Student: The target is ricin B lectin, or possibly one domain of it: MGTAAFMLSVAGALTPASAAGADWMFYSGADNLKCLLGSTASNRAWVDTDCGAGAGPLWHWGTESNQWDGHTMKRLVSNANGGCLTTDSGAAQNDVYVAPCGNGRSGQFWTADGKYMQNQNHSYLSFSGVGAAIYTVTTLNENTCKWFDYVV

The starting design is a 93-residue minibinder: MSLDARFIANKATDLKDLAEVMLNPNASEKMRKTVRRLAEKILKDVGAISPEEAEALSRLYAVVIEGAEGLDTEEDLERVRAEYLEALAELAQ

Predicted structure:
Amino acid sequence: MGTAAFMLSVAGALTPASAAGADWMFYSGADNLKCLLGSTASNRAWVDTDCGAGAGPLWHWGTESNQWDGHTMKRLVSNANGGCLTTDSGAAQNDVYVAPCGNGRSGQFWTADGKYMQNQNHSYLSFSGVGAAIYTVTTLNENTCKWFDYVV
Amino acid sequence: MSLDARFIANKATDLKDLAEVMLNPNASEKMRKTVRRLAEKILKDVGAISPEEAEALSRLYAVVIEGAEGLDTEEDLERVRAEYLEALAELAQ
């Protein structure tokens, strides 16, 4: 059983347990370990401390992948509504929300392989540091951009 | 590196970051409970892949758990910080 013959065959993929079918939660490292939430009723994405119930805190990685800057990128799909975590681009700080998963939408692809969640628009998923707001930022803050990924 | 090795390396980094969280004062009891649950899951998941790697992380895990119990005095904080630095040095070997 215990052979370590696992091949390094998937460039940029650091979470093999994140293959399709696994549920994940994501906790911000900045304040009170709030978890990333999607809504059953709206396109809102936010963080809150109430991480225990329902599909709101549950996400899964989609099957489509891109390669970007040495990373494997995948869509992150809300179990609450089936939409994809999505960021706007073009500013130092951009809105994040859940939108229908679409062809070629670079704002829906996120790194699954490190302590930061980066998108192809050269920004990082960030918690604001207080309250519930999330967005992307082009300047890394090692505190507000840190996420603990947790396979359920 | 293998996919399992990348998972384990990422979780070792998570344990280090959780230790840093617990070495800062003012964590709420709810936050400490969440940290305990995350650290326990990490060690369990790593151990399911490699008991040897889980053992290698055990000192760092112990630092996280001790921090999550609450560090009431500066003496306790400095002692656990020293334990953290030793755990990091051991992992670097």

Where do they meet?

Tutor: Nothing here is measured; every structure and every effect on binding is a model's prediction. The site is mostly target strands, bordered by loops. On the binder's first helix, Asp14, Asp17 and Leu18 surround the target's Phe148, and both aspartates form salt bridges with its Lys146. Binder Lys11 pairs with target Asp149, and binder Phe7 touches target Pro16. On the second helix, Met31, Thr34, Arg37, Leu38 and Lys41 cover the target's Tyr27, Asn32, Leu33, Tyr150 and Val151.

Student: Is there any binding penalty from L18Y in the binder?

Tutor: Yes, a large predicted penalty. Binder Leu18 rests against the target's Phe148, and with tyrosine the binder has no reliable placement. The bigger, more rigid side chain may not fit beside that ring.

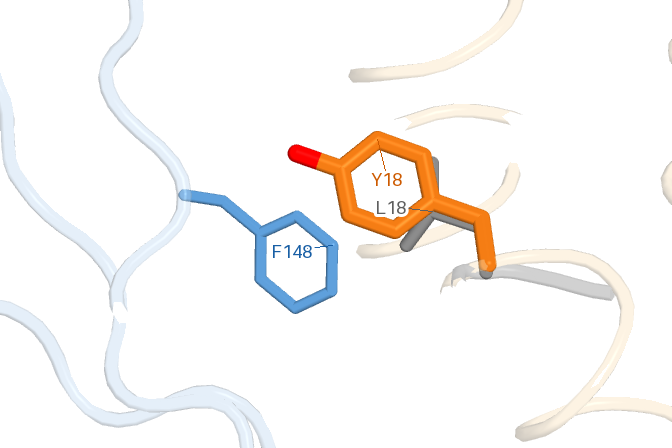
L18Y laid onto the earlier design's pose near target Phe148, with the old side chain gray, the new one orange and target residues blue. Here and below, any dashes link polar atoms that lie close in one sampled model; the description keeps to bonds found in a majority of the models.

Student: I'm thinking about D14E. Is it worth it?

Tutor: Probably not; binding is predicted to fall sharply. Binder Asp14 pairs with target Lys146 while lying against Phe148. Glutamate keeps the charge, yet the docking becomes uncertain, which suggests that side-chain length matters here.

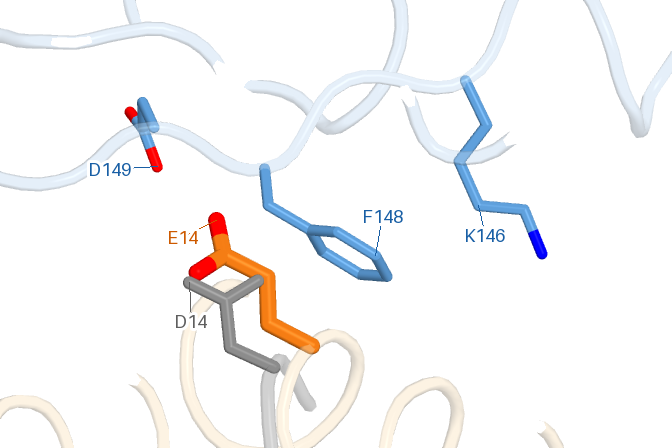
D14E, with target Lys146, Phe148 and Asp149.

Student: Suppose someone swaps in L38V. Would that be an upgrade?

Tutor: No, a predicted downgrade. Binder Leu38 nestles against the target's Tyr27 and Tyr150, whereas the valine mutant finds no convincing fit. Valine is also hydrophobic, but may be too short to reach those rings.

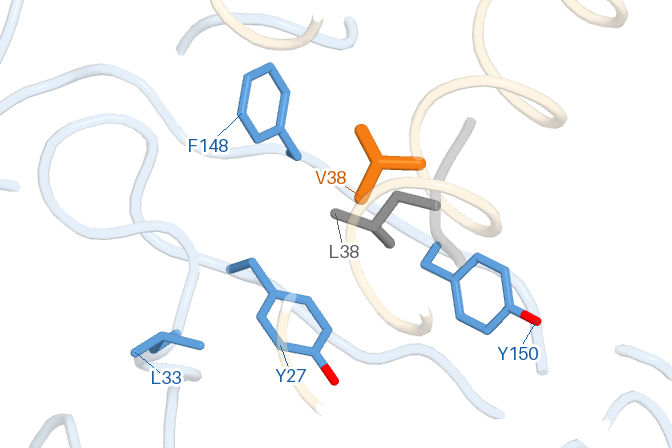
L38V, with target Tyr27, Leu33, Phe148 and Tyr150.

Student: How would you categorise K11Y: affinity-enhancing, affinity-reducing or affinity-neutral?

Tutor: Affinity-reducing, as modelled. Binder Lys11 makes a salt bridge with target Asp149 and a hydrogen bond to its backbone. The mutant's contacts are uncertain, but tyrosine cannot supply the positive charge, a plausible reason for the loss.

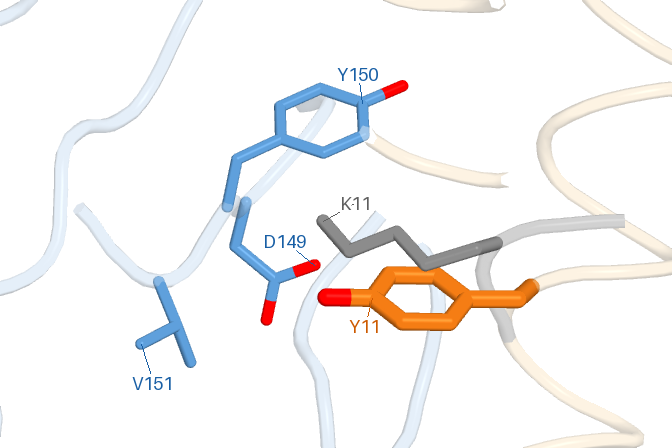
K11Y, with target Asp149, Tyr150 and Val151.

Student: Does K41Q carry a binding penalty?

Tutor: None; it's a predicted bonus. Lys41, on the binder's second helix, lies against target Tyr150 and Val151. Glutamine keeps the Tyr150 contact and the binder shifts, though these contacts alone don't explain the gain. K41Q is carried forward in the best design so far.

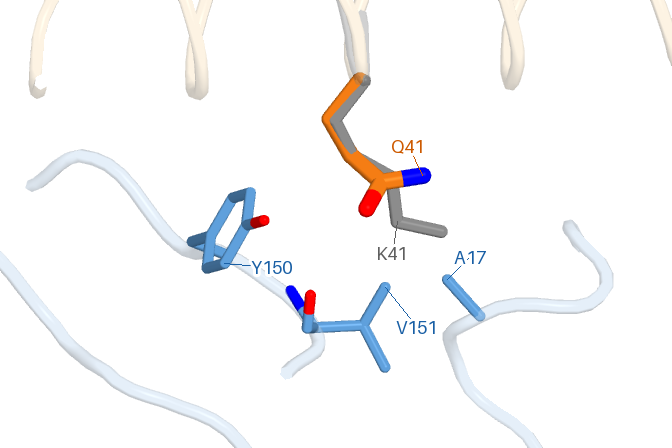
K41Q, with the old binder laid onto the new pose beside target Ala17, Tyr150 and Val151.

Student: Would D14T be worth adding to that?

Tutor: Probably not; a steep drop in binding is expected. Threonine cannot reproduce the salt bridge from binder Asp14 to target Lys146, and no dependable complex emerges. Since glutamate also fares poorly, the position seems to need both charge and shape.

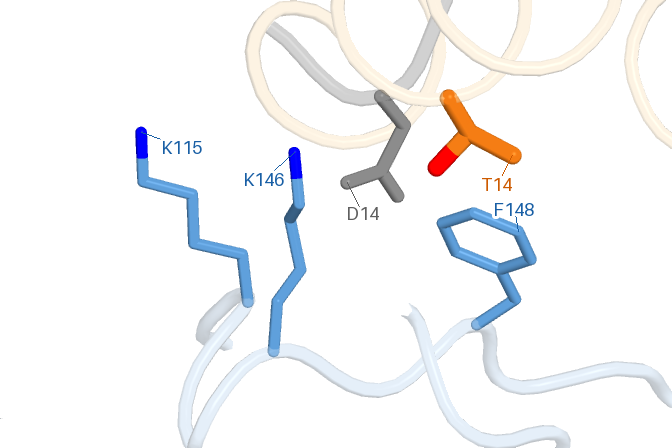
D14T, with target Lys115, Lys146 and Phe148.

Student: Would swapping in L38M be an upgrade?

Tutor: No, a computed downgrade. In the best design so far, Leu38 touches the target's Tyr27, Leu33, Phe148 and Tyr150. Methionine loses Tyr150, the binder moves, and its Thr34 parts from target Leu33. Leucine's forked tip probably fills this hydrophobic patch better than a flexible, unbranched chain.

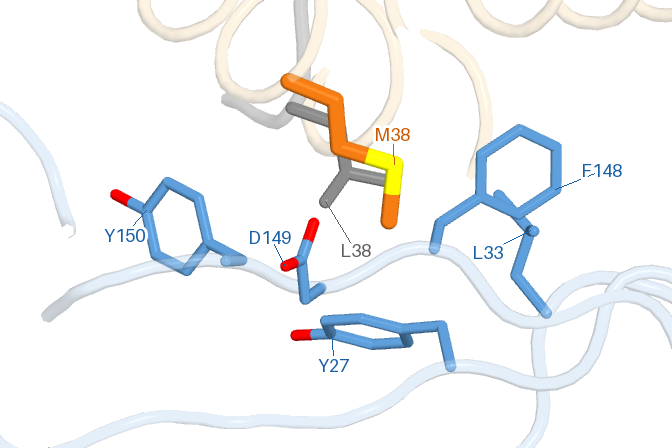
L38M, with target Tyr27, Leu33, Phe148 and Tyr150.

Student: Which category does L38V fall into now that the binder has Gln41?

Tutor: Strongly affinity-reducing, by prediction. Binder Leu38's fit among the target's aromatic rings gives way to an uncertain docking. Leucine now also reaches target Leu33 and Phe148, so there may be more to lose by shortening it.

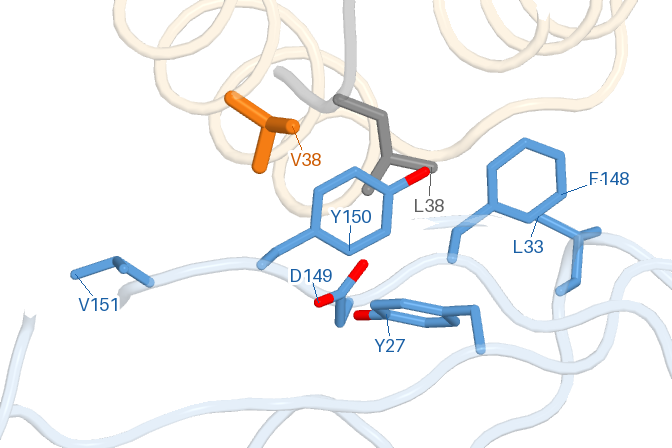
L38V, with target Tyr27, Leu33, Phe148, Tyr150 and Val151.

Student: Any binding penalty from F7S?

Tutor: Yes, a heavy one is predicted. Phe7, on the binder's first helix, has no consistent target contact in the best design so far, yet the serine mutant cannot be placed reliably. The contacts don't explain this; perhaps the ring supports the binder's own fold.

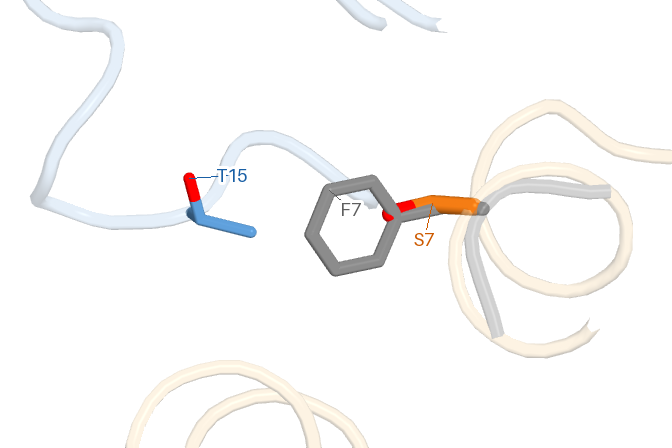
F7S laid onto the earlier design's pose, with target Thr15.

Student: Is L38A worth a try?

Tutor: Probably not; predicted binding falls a long way. Binder Leu38 spans the target patch around Tyr27 and Tyr150, and with alanine no clear binding arrangement appears. A lone methyl group presumably leaves that space unfilled.

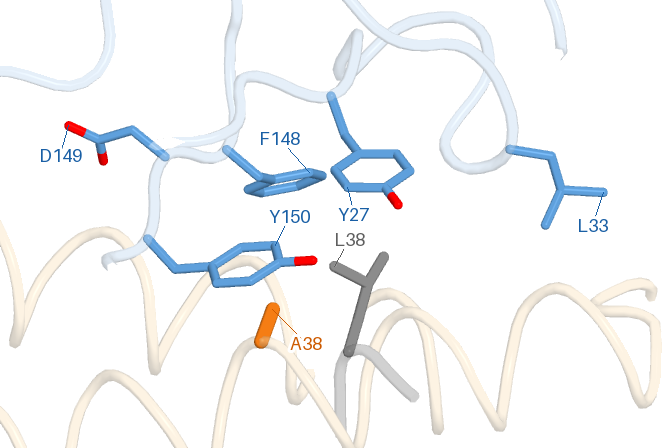
L38A, with target Tyr27, Leu33, Phe148 and Tyr150.

Student: Suppose N10E goes in. Is that an upgrade?

Tutor: No, a major downgrade in the model. Asn10, on the binder's first helix, hydrogen-bonds to the backbone of target Asp113, while the mutant's position is unresolved. Glutamate lacks the amide's hydrogen-bond donor and would bring negative charge near an aspartate; either could hurt.

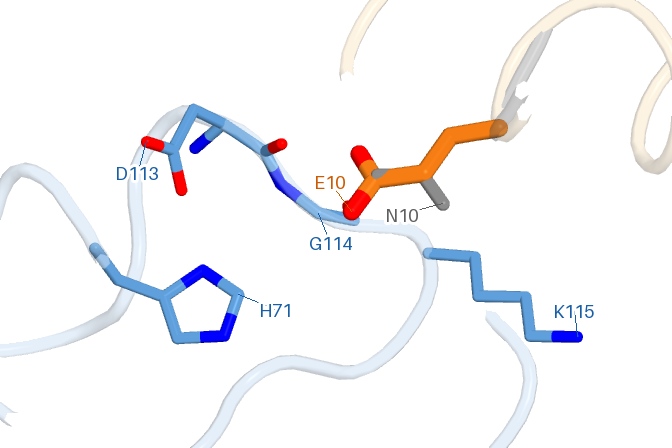
N10E laid onto the earlier design's pose, with target His71, Asp113, Gly114 and Lys115.

Student: Is R6E affinity-enhancing, affinity-reducing or neutral?

Tutor: It is computed to be strongly affinity-reducing. Binder Arg6, a helical turn from Asn10, leans on target His71. Reversing its charge leaves no trustworthy docking, possibly because the target's acidic Asp113 lies nearby.

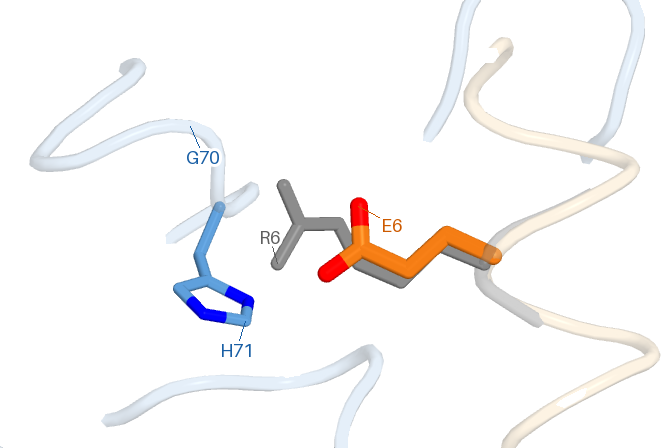
R6E laid onto the earlier design's pose, with target Gly70 and His71.

Student: Does M31T cost any binding?

Tutor: No, it brings a predicted gain. Met31, on the binder's second helix, touches Asn32 in a target loop. Threonine keeps that contact and adds a hydrogen bond to the same residue's backbone, so a small polar side chain may suit this edge better. M31T joins K41Q in the best design so far.

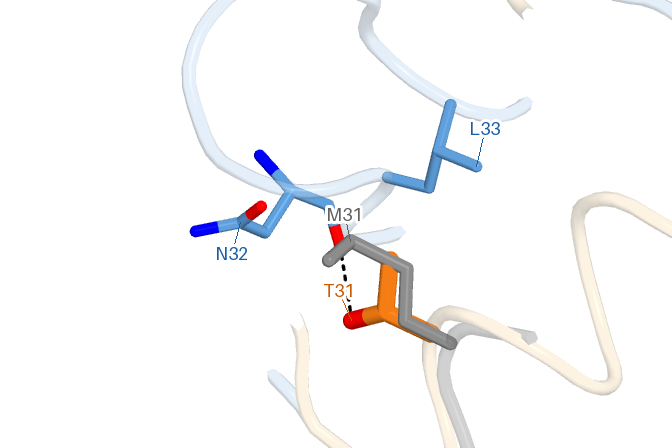
M31T, with target Asn32 and Leu33.

Student: What about D14F? Is that worth making?

Tutor: Probably not; much weaker binding is expected. Binder Asp14 contacts target Lys146 and Phe148, and with phenylalanine the complex is poorly defined. Pairing aromatic rings can be favorable, but here the added bulk and lost salt bridge likely outweigh it.

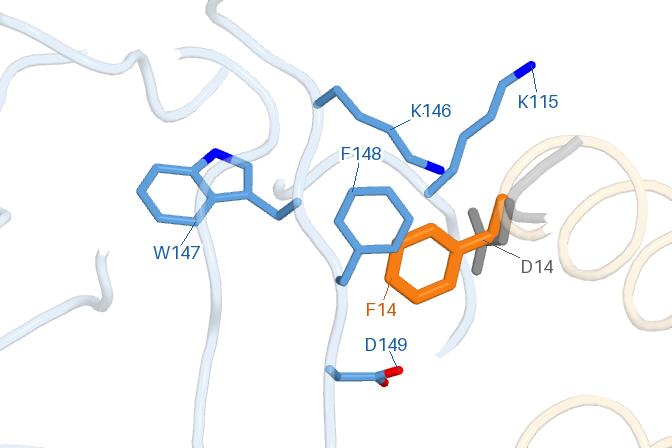
D14F laid onto the earlier design's pose, with target Lys115, Lys146, Trp147, Phe148 and Asp149.

Student: If someone swaps in L18I, is that an upgrade?

Tutor: No, a large predicted downgrade. Isoleucine touches target Phe148 just as binder Leu18 does, but the binder changes position. That contact doesn't explain the loss; branching next to the backbone may alter how the helix sits.

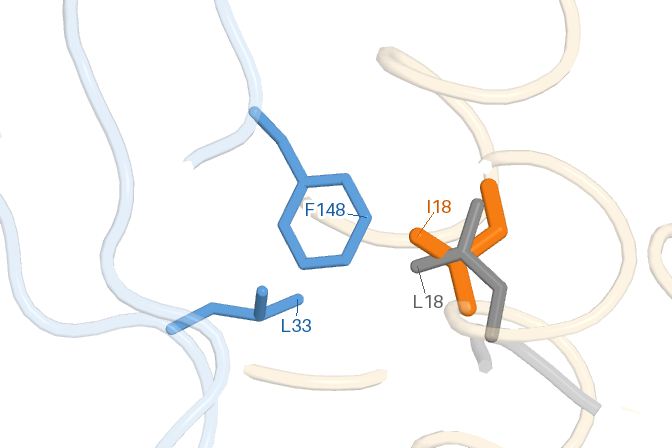
L18I, with target Leu33 and Phe148.

Student: How would you classify the effect of L18E on affinity?

Tutor: Sharply reducing, according to the prediction. Binder Leu18 offers target Phe148 a nonpolar surface, whereas the glutamate mutant has no credible placement. Burying a charge against that ring is probably costly.

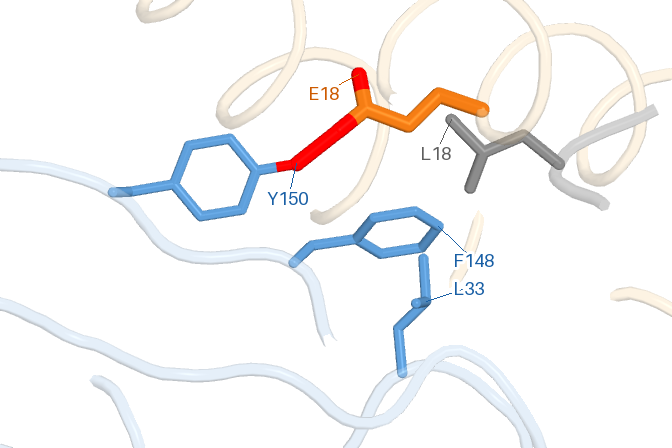
L18E, with target Leu33, Phe148 and Tyr150.

Student: Is there a penalty for V21M?

Tutor: None; modelled binding improves. Val21, on the binder's first helix, only grazes target Asn32. Methionine settles against target Leu33, so its extra length plausibly extends the hydrophobic interface. V21M is kept in the best design so far.

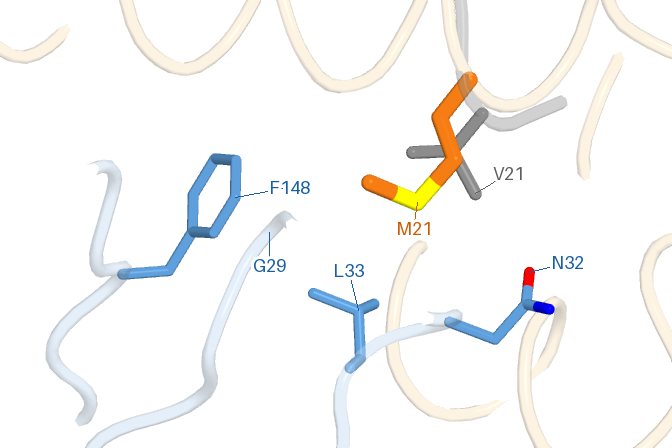
V21M, with target Gly29, Asn32, Leu33 and Phe148.

Student: I'm considering K11A. Is it worthwhile?

Tutor: Probably not; binding is predicted to fall. Binder Lys11's salt bridge to target Asp149 disappears, and alanine makes no lasting contact. The binder shifts, so that its Leu3 meets target Asp113 but its Asp14 loses the bridge to target Lys146. Together with K11Y, this suggests that the lysine helps hold the first helix in place.

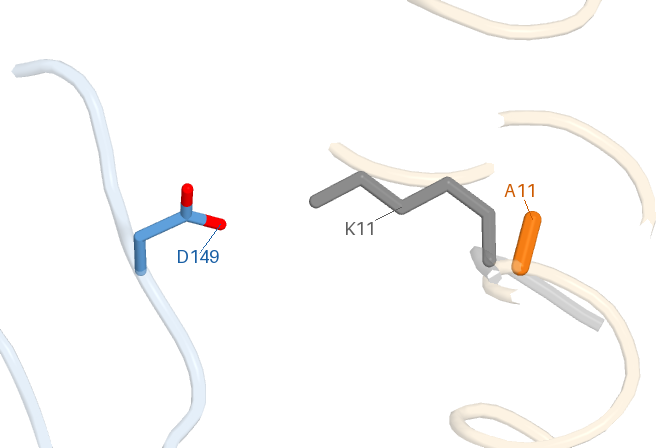
K11A, with target Asp149.

Student: Which design is best overall?

Tutor: The one with V21M+M31T+K41Q: MSLDARFIANKATDLKDLAEMMLNPNASEKTRKTVRRLAEQILKDVGAISPEEAEALSRLYAVVIEGAEGLDTEEDLERVRAEYLEALAELAQ

It is predicted to bind far better than the start, and its interface is modelled with confidence. In this complex, binder Gln41 touches target Tyr150 and Val151 and hydrogen-bonds to the Val151 backbone. Binder Arg6 forms a salt bridge with target Asp113, and binder Phe7 rests on target Thr15. Binder Thr31 still touches target Asn32, but without the hydrogen bond, so that explanation for its gain remains tentative.

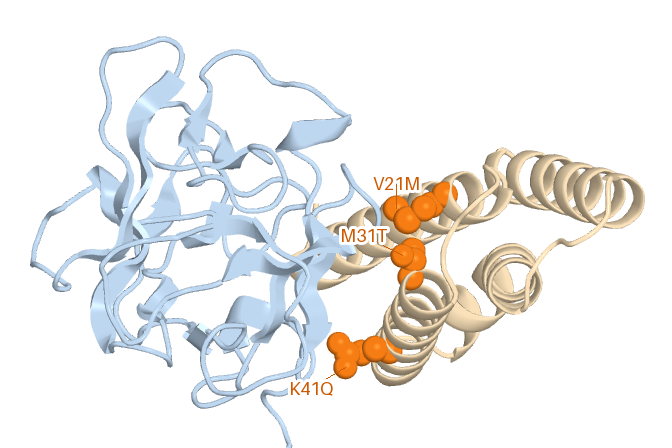
The whole final complex, with the target pale blue, the binder pale orange and the side chains that differ from the start as orange spheres.

Student: So what does this target want from a binder?

Tutor: The predictions favor a closely fitted hydrophobic centre over the target's Tyr27, Leu33, Phe148 and Tyr150. That means leucine at binder positions 18 and 38, with methionine at 21 reaching target Leu33.

Around that centre, they favor matched polar partners: binder Asp14 for target Lys146, binder Lys11 for target Asp149, and binder Arg6 and Asn10 for the target's Asp113 loop. Binder Asp17 also pairs with target Lys146, though no mutant tests it. Neutral polar residues suit the second helix's edges, threonine at 31 and glutamine at 41, and binder Phe7 is worth keeping even though its role is unclear.

They disfavor acidic residues at binder positions 6, 10 and 18, losing the charge at 11 or 14, aromatic bulk at 14 or 18, and smaller side chains at 38. Even conservative mutations such as D14E, L18I and L38M weaken predicted binding, so at the centre of this site, shape appears to matter as much as chemical class.